Scientist: A helical methionine, next to a glutamate, is the landmark of this site on a PPOX class probable F420-dependent enzyme from Actinomycetota.

The target is: MADTRNGPELHPDTRALAEGANFAAVATVFPSGRIQNQMIWVGVRDGRLVLNTETHRAKARNLERDARITVLIRDEQNPYRYAEVRGRVDETTTGDEARSHIDELSQKYNEQDYPPEMIKSERVILWITPERQTVVDQSNDVGTED

The starting minibinder is: MLEKMSKEELVEVLRQLYMVLASKMPDGMSEEEKEAVSARVNEKYMKLSNKEIFERIKKIEKILKKM

Predicted complex (target, then binder):
């Protein structure tokens, strides 16, 4: 089963996946045109899809130059269920809000605050405006023949 | 036994746990970034009590167990 939507409204299933402790893959574009694709934590904040990273990271620098982003959130409990979000990062937040937000994500994924010794540069919240979302659940289709 | 260890030995255990954590983090870390984490851990925890170091070890071990 697959459901595709255009527009900025977060699909209910995308929201549910992002609210859960599911890992995401994030794709951004280098100046060369090559794709960077890395794992990342994901969340929902003020009804919007968000990521949190550090300002020195390649993905953060890529997004400053080219705001296009693709995020894939896979259900950790069902590997055949996922959401793909194609969109743009058109807003970022730094400072105390971003610093507290990585602790919120860490509590969701690891049940404790983010270890501060792991932080090298300023945390930044990446606010994602969806353009196209595809929600897929093929768990009932796997292994079906005849 | 952790309770028999000097502060220096406890901090080294903690540093090693942080290195394992760094290699498992979704964002990944370069070797330069890992060395920076190592230095920050050493600097901070050499100034804290053995109890504080021990509690941090337990917290990091718990994170690693879930990964």
């Amino acid at each position: 089963m697959a459901d595709t939507r255009n527009g900025p409204e977060l699909h209910p299933d995308t929201r549910a996946l992002a609210e859960g402790a599911n890992f995401a893959a994030v794709a951004t574009v280098f100046p060369s045109g090559r794709i960077q694709n890395q794992m990342i934590w994901v969340g929902v904040r003020d009804g919007r899809l968000v990521l949190n990273t550090e300002t020195h990271r390649a993905k953060a620098r890529n997004l400053e130059r080219d705001a296009r982003i693709t995020v894939l959130i896979r259900d950790e409990q069902n590997p055949y269920r996922y959401a793909e979000v194609r969109g743009r990062v058109d807003e970022t937040t730094t400072g105390d809000e971003a610093r507290s937000h990585i602790d919120e994500l860490s509590q969701k994924y690891n049940e404790q605050d983010y270890p501060p010794e792991m932080i090298k540069s300023e945390r930044v919240i990446l606010w994602i405006t969806p353009e196209r979302q595809t929600v897929v659940d093929q768990s009932n289709d796997v292994g079906t023949e005849d | 036994m952790l309770e028999k260890m000097s502060k220096e030995e406890l901090v080294e255990v903690l540093r090693q746990l942080y290195m394992v954590l760094a290699s498992k983090m979704p964002d990944g870390m370069s070797e330069e970034e890992k060395e920076a984490v190592s230095a920050r851990v050493n600097e901070k925890y050499m100034k804290l009590s053995n109890k504080e170091i021990f509690e941090r070890i337990k917290k990091i071990e718990k994170i690693l167990k879930k990964m």

How do they meet?

Colleague: That methionine, target M118, lies against binder Y18, L21, M25, M29 and V37, while target E117 takes polar contacts from binder Y18, K44 and Y45. The binder's first loop reaches target R57 and K59, and its third helix runs past target Q112 and P115. All structures and outcomes here are computed, not measured.

Scientist: Binder D27 pairs with target K59, E33 with target R57, and R40 bonds to the backbone of target E117; binder K62 grazes target Q112. Is D27H+E33L+R40E+K62I a stronger binder?

Colleague: No, it is predicted to be weaker, so the start remains our reference. No reliable pose emerges, though losing both acids facing the target's basic patch may contribute.

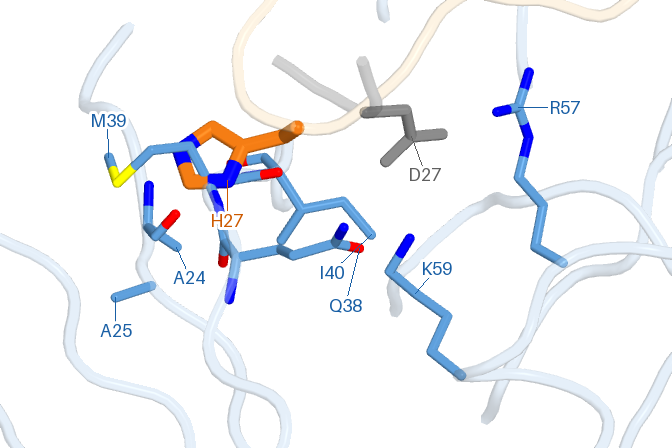
D27H overlaid on the earlier pose near target R57 and K59, with the old side chain gray, the new orange and target residues blue. Only one of the repeated predictions is pictured each time, with dashes for its possible hydrogen bonds; the text follows the consensus of the predictions, so the two can differ.

Scientist: Binder M29, in the loop, rests on target M118. Could M29Y cost some grip?

Colleague: No, the predicted grip tightens, and this becomes the reference. Tyrosine keeps that packing and hydrogen bonds to target Y114 and the M118 backbone. Binder P26 and D27 gain contacts too, so the ring may help seat the loop.

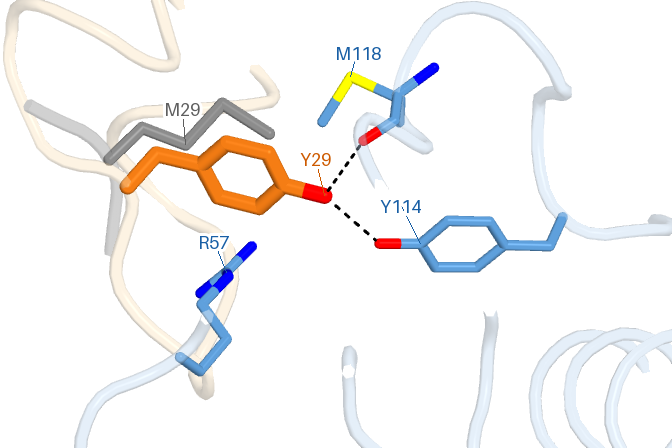
M29Y beside target R57, Y114 and M118.

Scientist: Binder Y29 now holds target Y114 and M118, binder D27 and E33 pair with target R57, and binder K62 skims target Q112. Is binding better after D27L+Y29L+E33Y+K62D, or not?

Colleague: It's worse in the prediction, and the pose changes. L27 meets target M39 and W41, Y33 meets target P115 and M118, and the other two make no lasting contact. The lost polar links probably help set the original orientation.

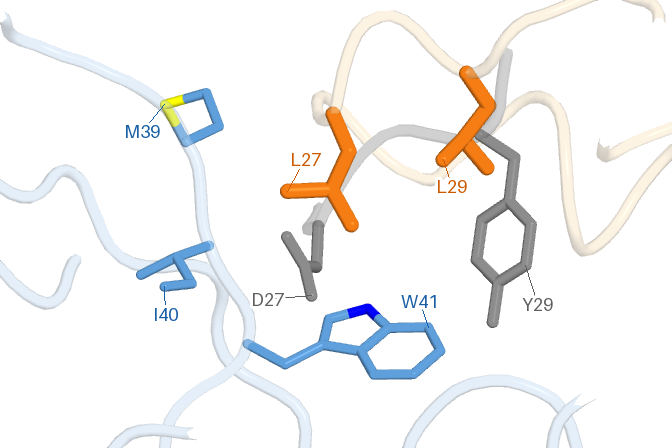
D27L+Y29L near target M39, I40 and W41, with the old binder overlaid on the new pose.

Scientist: Binder M25 touches target W41 and Y114, R56 pairs with target E117, binder K59 contacts target Q112, and binder E32 has no steady partner. Should M25F+E32Y+R56W+K59Q bind worse than the reference?

Colleague: Yes, it is expected to be far worse, with no dependable pose. Added bulk and a lost salt bridge are plausible causes that this mutant cannot separate.

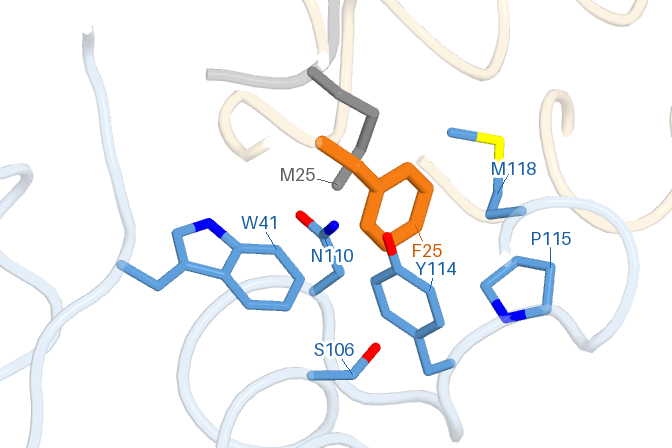
M25F among target W41, Y114 and M118.

Scientist: Binder D27 pairs with target R57 and K59, R40 bonds to the target backbone at E117 and I119, and binder R56 and K66 pair with target E117 and E111. Does D27E+R40E+R56N+K66A bind less well?

Colleague: No, it is predicted to bind far better and becomes the reference. The longer E27 keeps both salt bridges and also reaches target R123 and T53. E40 pairs with target K120, A66 sits against target N110 and E111, and N56 loses contact. Better charge matching probably helps, although no mutation is isolated.

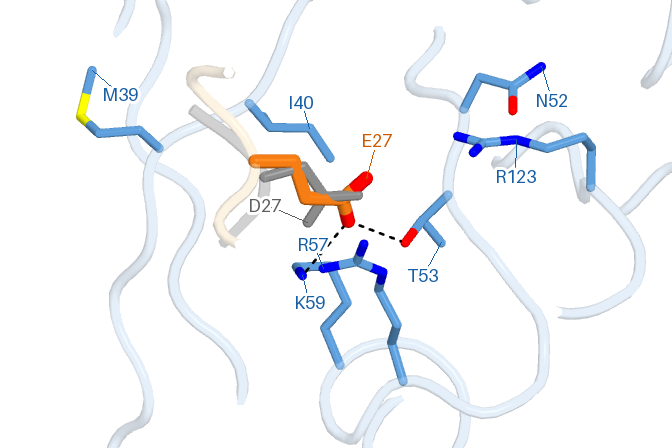
D27E with target T53, R57, K59 and R123.

Scientist: Binder Y18 and K44 hold target E117, Y29 holds target Y114 and M118, and binder K47 lacks a steady contact. Does Y18F+Y29P+K44E+K47Q lose or gain affinity?

Colleague: It loses a great deal of predicted affinity, and its placement is uncertain. An acid facing target E117 could repel it, while proline removes the aromatic ring and may distort the loop.

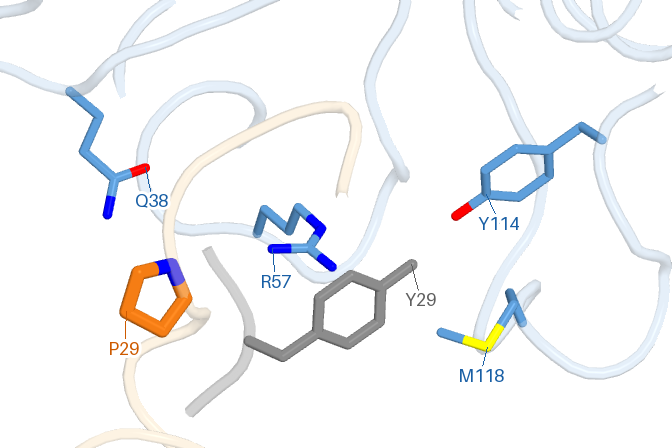
Y29P near target R57, Y114 and M118.

Scientist: On the binder's second helix, E33 bonds to target H56, and K44 and Y45 engage target E117; the binder's terminal M67 brushes target N110. Is E33P+K44H+Y45R+M67Q a stronger binder?

Colleague: No, it is modelled as far weaker, without a trustworthy pose. Proline may disturb the helix just as target E117 loses established partners.

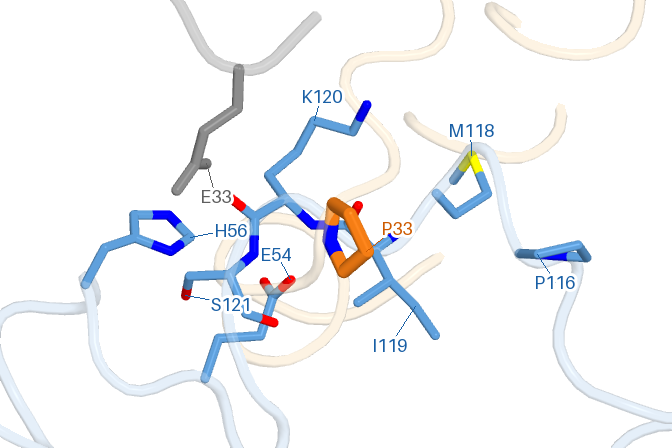
E33P overlaid on the earlier pose near target E54, H56 and K120.

Scientist: Binder A22 and A36 lightly touch target M118 and K120 respectively, E40 pairs with target K120, and K62 lies on target Q112. Could A22L+A36L+E40R+K62R cost some grip?

Colleague: Yes, the computed grip loosens greatly. The leucines pack against those same partners, but R40 trades the salt bridge for backbone hydrogen bonds, R62 only grazes target Q112, and binder Y29 leaves target M118. Charge reversal and crowding may outweigh the added packing.

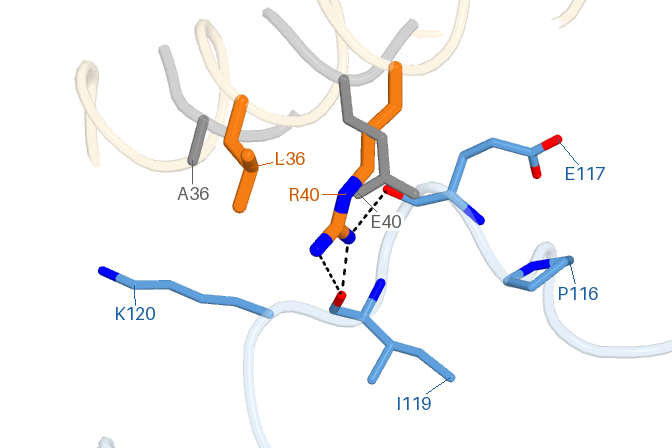
E40R+A36L beside target E117, I119 and K120.

Scientist: Binder A36 scarcely reaches target K120. Is binding better after A36S alone?

Colleague: Not better; the prediction is essentially unchanged, and the reference stays. Serine hydrogen bonds to target K120, perhaps merely replacing bonds to water.

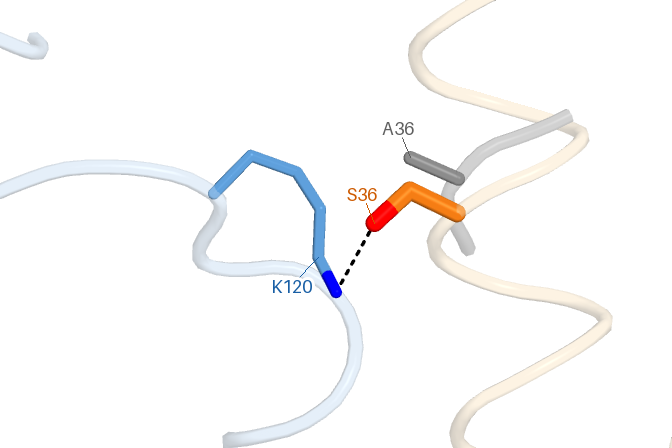
A36S next to target K120.

Scientist: Binder Y29 hydrogen bonds to target Y114 and the M118 backbone. Should Y29F bind worse than the reference?

Colleague: No, it is predicted to be about the same, and tyrosine is retained. Phenylalanine loses both bonds but still packs against target M118, suggesting that the ring matters more than the hydroxyl.

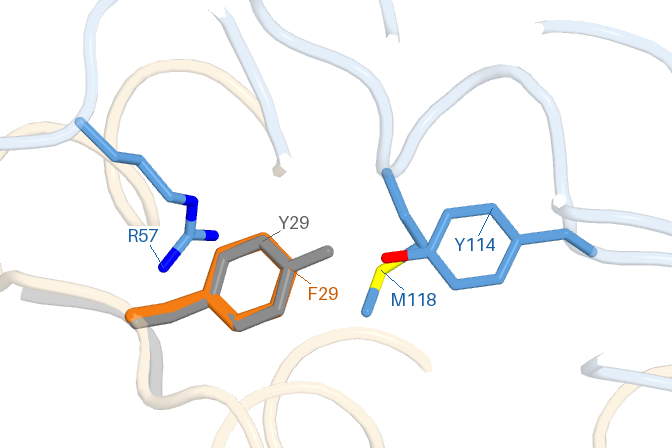
Y29F with target R57, Y114 and M118.

Scientist: Binder P26 lies against target F23, M39 and W41, and E27 pairs with target R57, K59 and R123. Binder A22 skims target M118, and E33 bonds to target H56. Does A22Q+P26S+E27K+E33L bind less well?

Colleague: Yes, far less well by prediction, with no settled pose. Lysine among positive target residues is a likely culprit, though the other mutations may contribute.

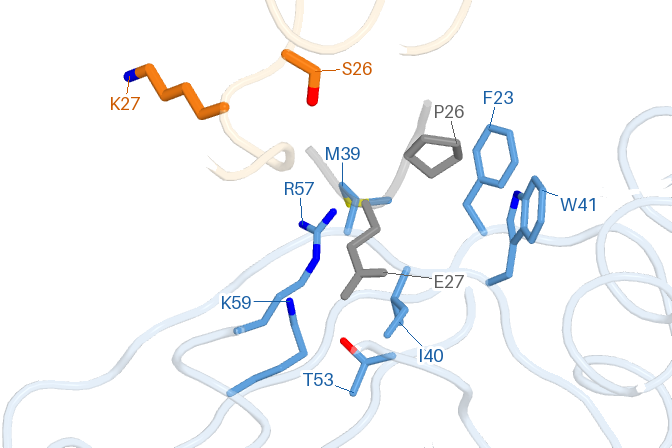
E27K+P26S overlaid on the earlier pose near target F23, W41, R57 and K59.

Scientist: Binder L21 touches target M118, K44 pairs with target E117, and binder I60 and I63 cover target P115. Does L21F+K44L+I60Q+I63S lose or gain affinity?

Colleague: Its computed affinity falls sharply, and it cannot be placed reliably. Replacing the isoleucines with polar residues probably weakens hydrophobic packing, and leucine cannot form the salt bridge.

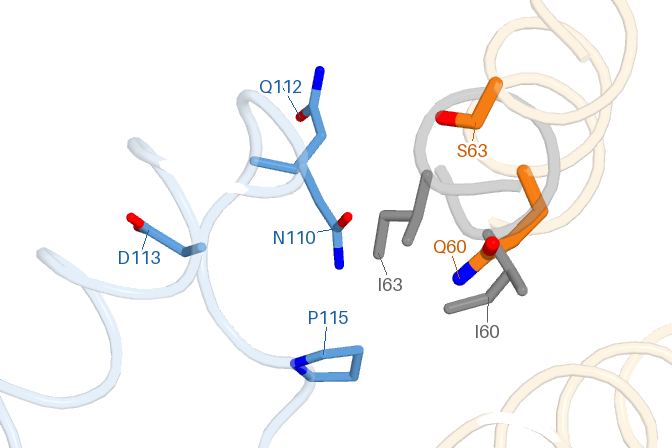
I63S+I60Q overlaid on the earlier pose near target N110, Q112 and P115.

Scientist: Binder K62, in the third helix, rests on target Q112. Is K62V a stronger binder?

Colleague: No, it is predicted to be far weaker. Valine still touches target Q112, so the contacts don't explain this. Its beta-branched shape may suit the helix poorly.

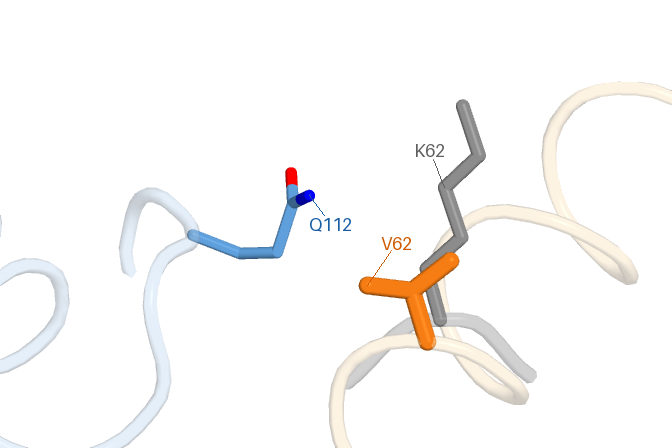
K62V beside target Q112.

Scientist: At that same contact with target Q112, could K62A cost the binder some grip?

Colleague: No, the modelled grip stays about as before, and the reference keeps lysine. Alanine also touches target Q112. The charge seems dispensable, and alanine's preference for helices fits the shape explanation.

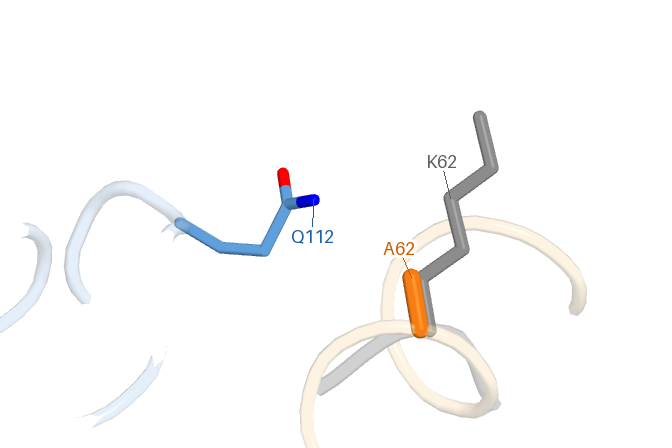
K62A beside target Q112.

Scientist: Binder E27 reaches target T53 and R123, binder Y29 and V37 touch target M118, and Y45 bonds to target E117. Is binding better after E27D+Y29F+V37I+Y45F, or not?

Colleague: It's predicted to be worse. D27 no longer reaches target T53 or R123, both phenylalanines lose hydrogen bonds, and I37 keeps valine's partners. Since Y29F alone is neutral, the shorter acid or the lost bond to target E117 seems likelier to matter.

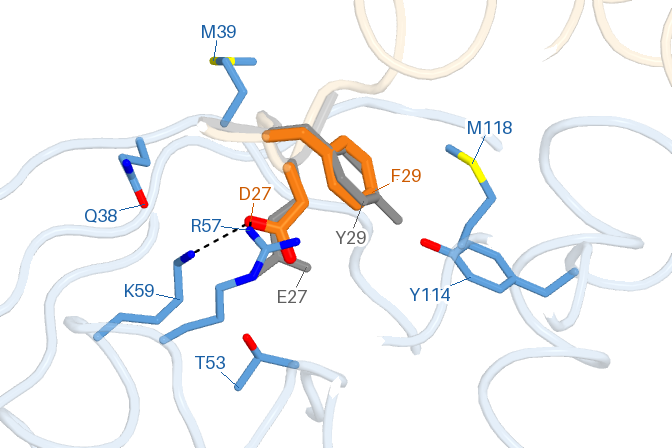
E27D+Y29F with target T53, R57, K59, Y114 and M118.

Scientist: Binder A36 grazes target K120 while E40 pairs with it. Binder L48 has no stable contact, and binder K59 brushes target P116. Should A36S+E40D+L48K+K59Y bind worse than the reference?

Colleague: No, it is expected to bind better and becomes the reference. Y59 lies against target Q112 and P115 and bonds to the D113 backbone. S36 and D40 both engage target K120, while K48 finds no partner. The tyrosine is a plausible contributor, but it is not isolated.

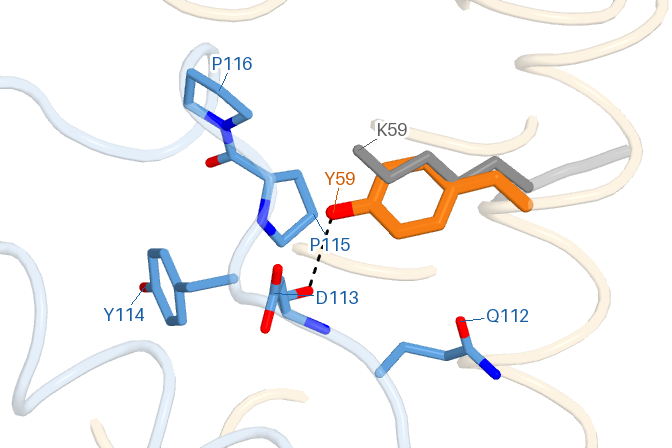
Binder K59Y among target Q112, D113 and P115.

Scientist: Binder Y18 bonds to target E117, E27 spans the target's basic patch, and binder Y59 and K62 lie on target Q112. Does Y18F+E27D+Y59E+K62E bind less well?

Colleague: Yes, far less well in the prediction. F18 keeps its packing but loses the hydrogen bond, D27 again misses target T53 and R123, and both new glutamates hardly reach target Q112. These losses may add up.

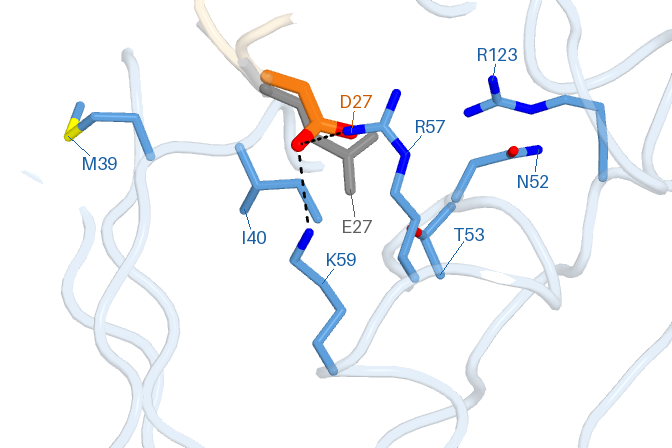
E27D near target T53, R57, K59 and R123.

Scientist: Binder E33 bonds to target H56 but sits near the like charge of target E54. Does E33Y lose or gain affinity?

Colleague: It loses much of its predicted affinity. Tyrosine bonds to target E54 and the M118 backbone and touches target H56 and K120. However, binder Y18 leaves target P115, binder L21 leaves target M118, and binder Y29 loses its bond to that residue's backbone. The ring apparently gains local contacts by unsettling others.

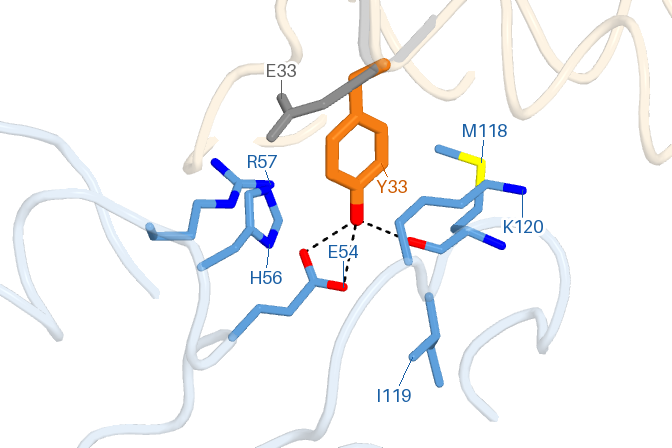
E33Y among target E54, H56, M118 and K120.

Scientist: Which design comes out best?

Colleague: The one carrying D27E+M29Y+A36S+R40D+L48K+R56N+K59Y+K66A, which has a confidently modelled interface and is predicted to bind far better than the start.

Its sequence is: MLEKMSKEELVEVLRQLYMVLASKMPEGYSEEEKESVSADVNEKYMKKSNKEIFENIKYIEKILKAM

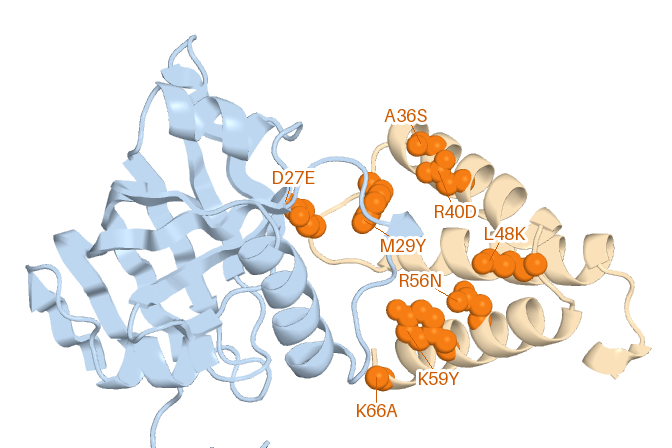
The final complex, with the target pale blue, the binder pale orange and side chains that differ from the start as orange spheres.

Scientist: What does this target want from a binder?

Colleague: The predictions favor hydrophobic cover for target M118 from binder Y18, L21, V37 and an aromatic ring at 29. Binder M25 and P26 cover target W41, and binder Y59, I60 and I63 cover target P115.

Around that packing, they favor matched polar groups: glutamate at binder 27, long enough to reach target R123 as well as R57 and K59; an acid at binder 40 for target K120; and binder Y18, K44 and Y45 around target E117.

On the binder, they tolerate serine or alanine at 36 and lysine or alanine at 62, but disfavor valine at 62 and tyrosine at 33. Less directly, the combined mutants argue against reversing the matched charges, introducing prolines at 29 or 33, or replacing the isoleucines at 60 and 63 with polar residues.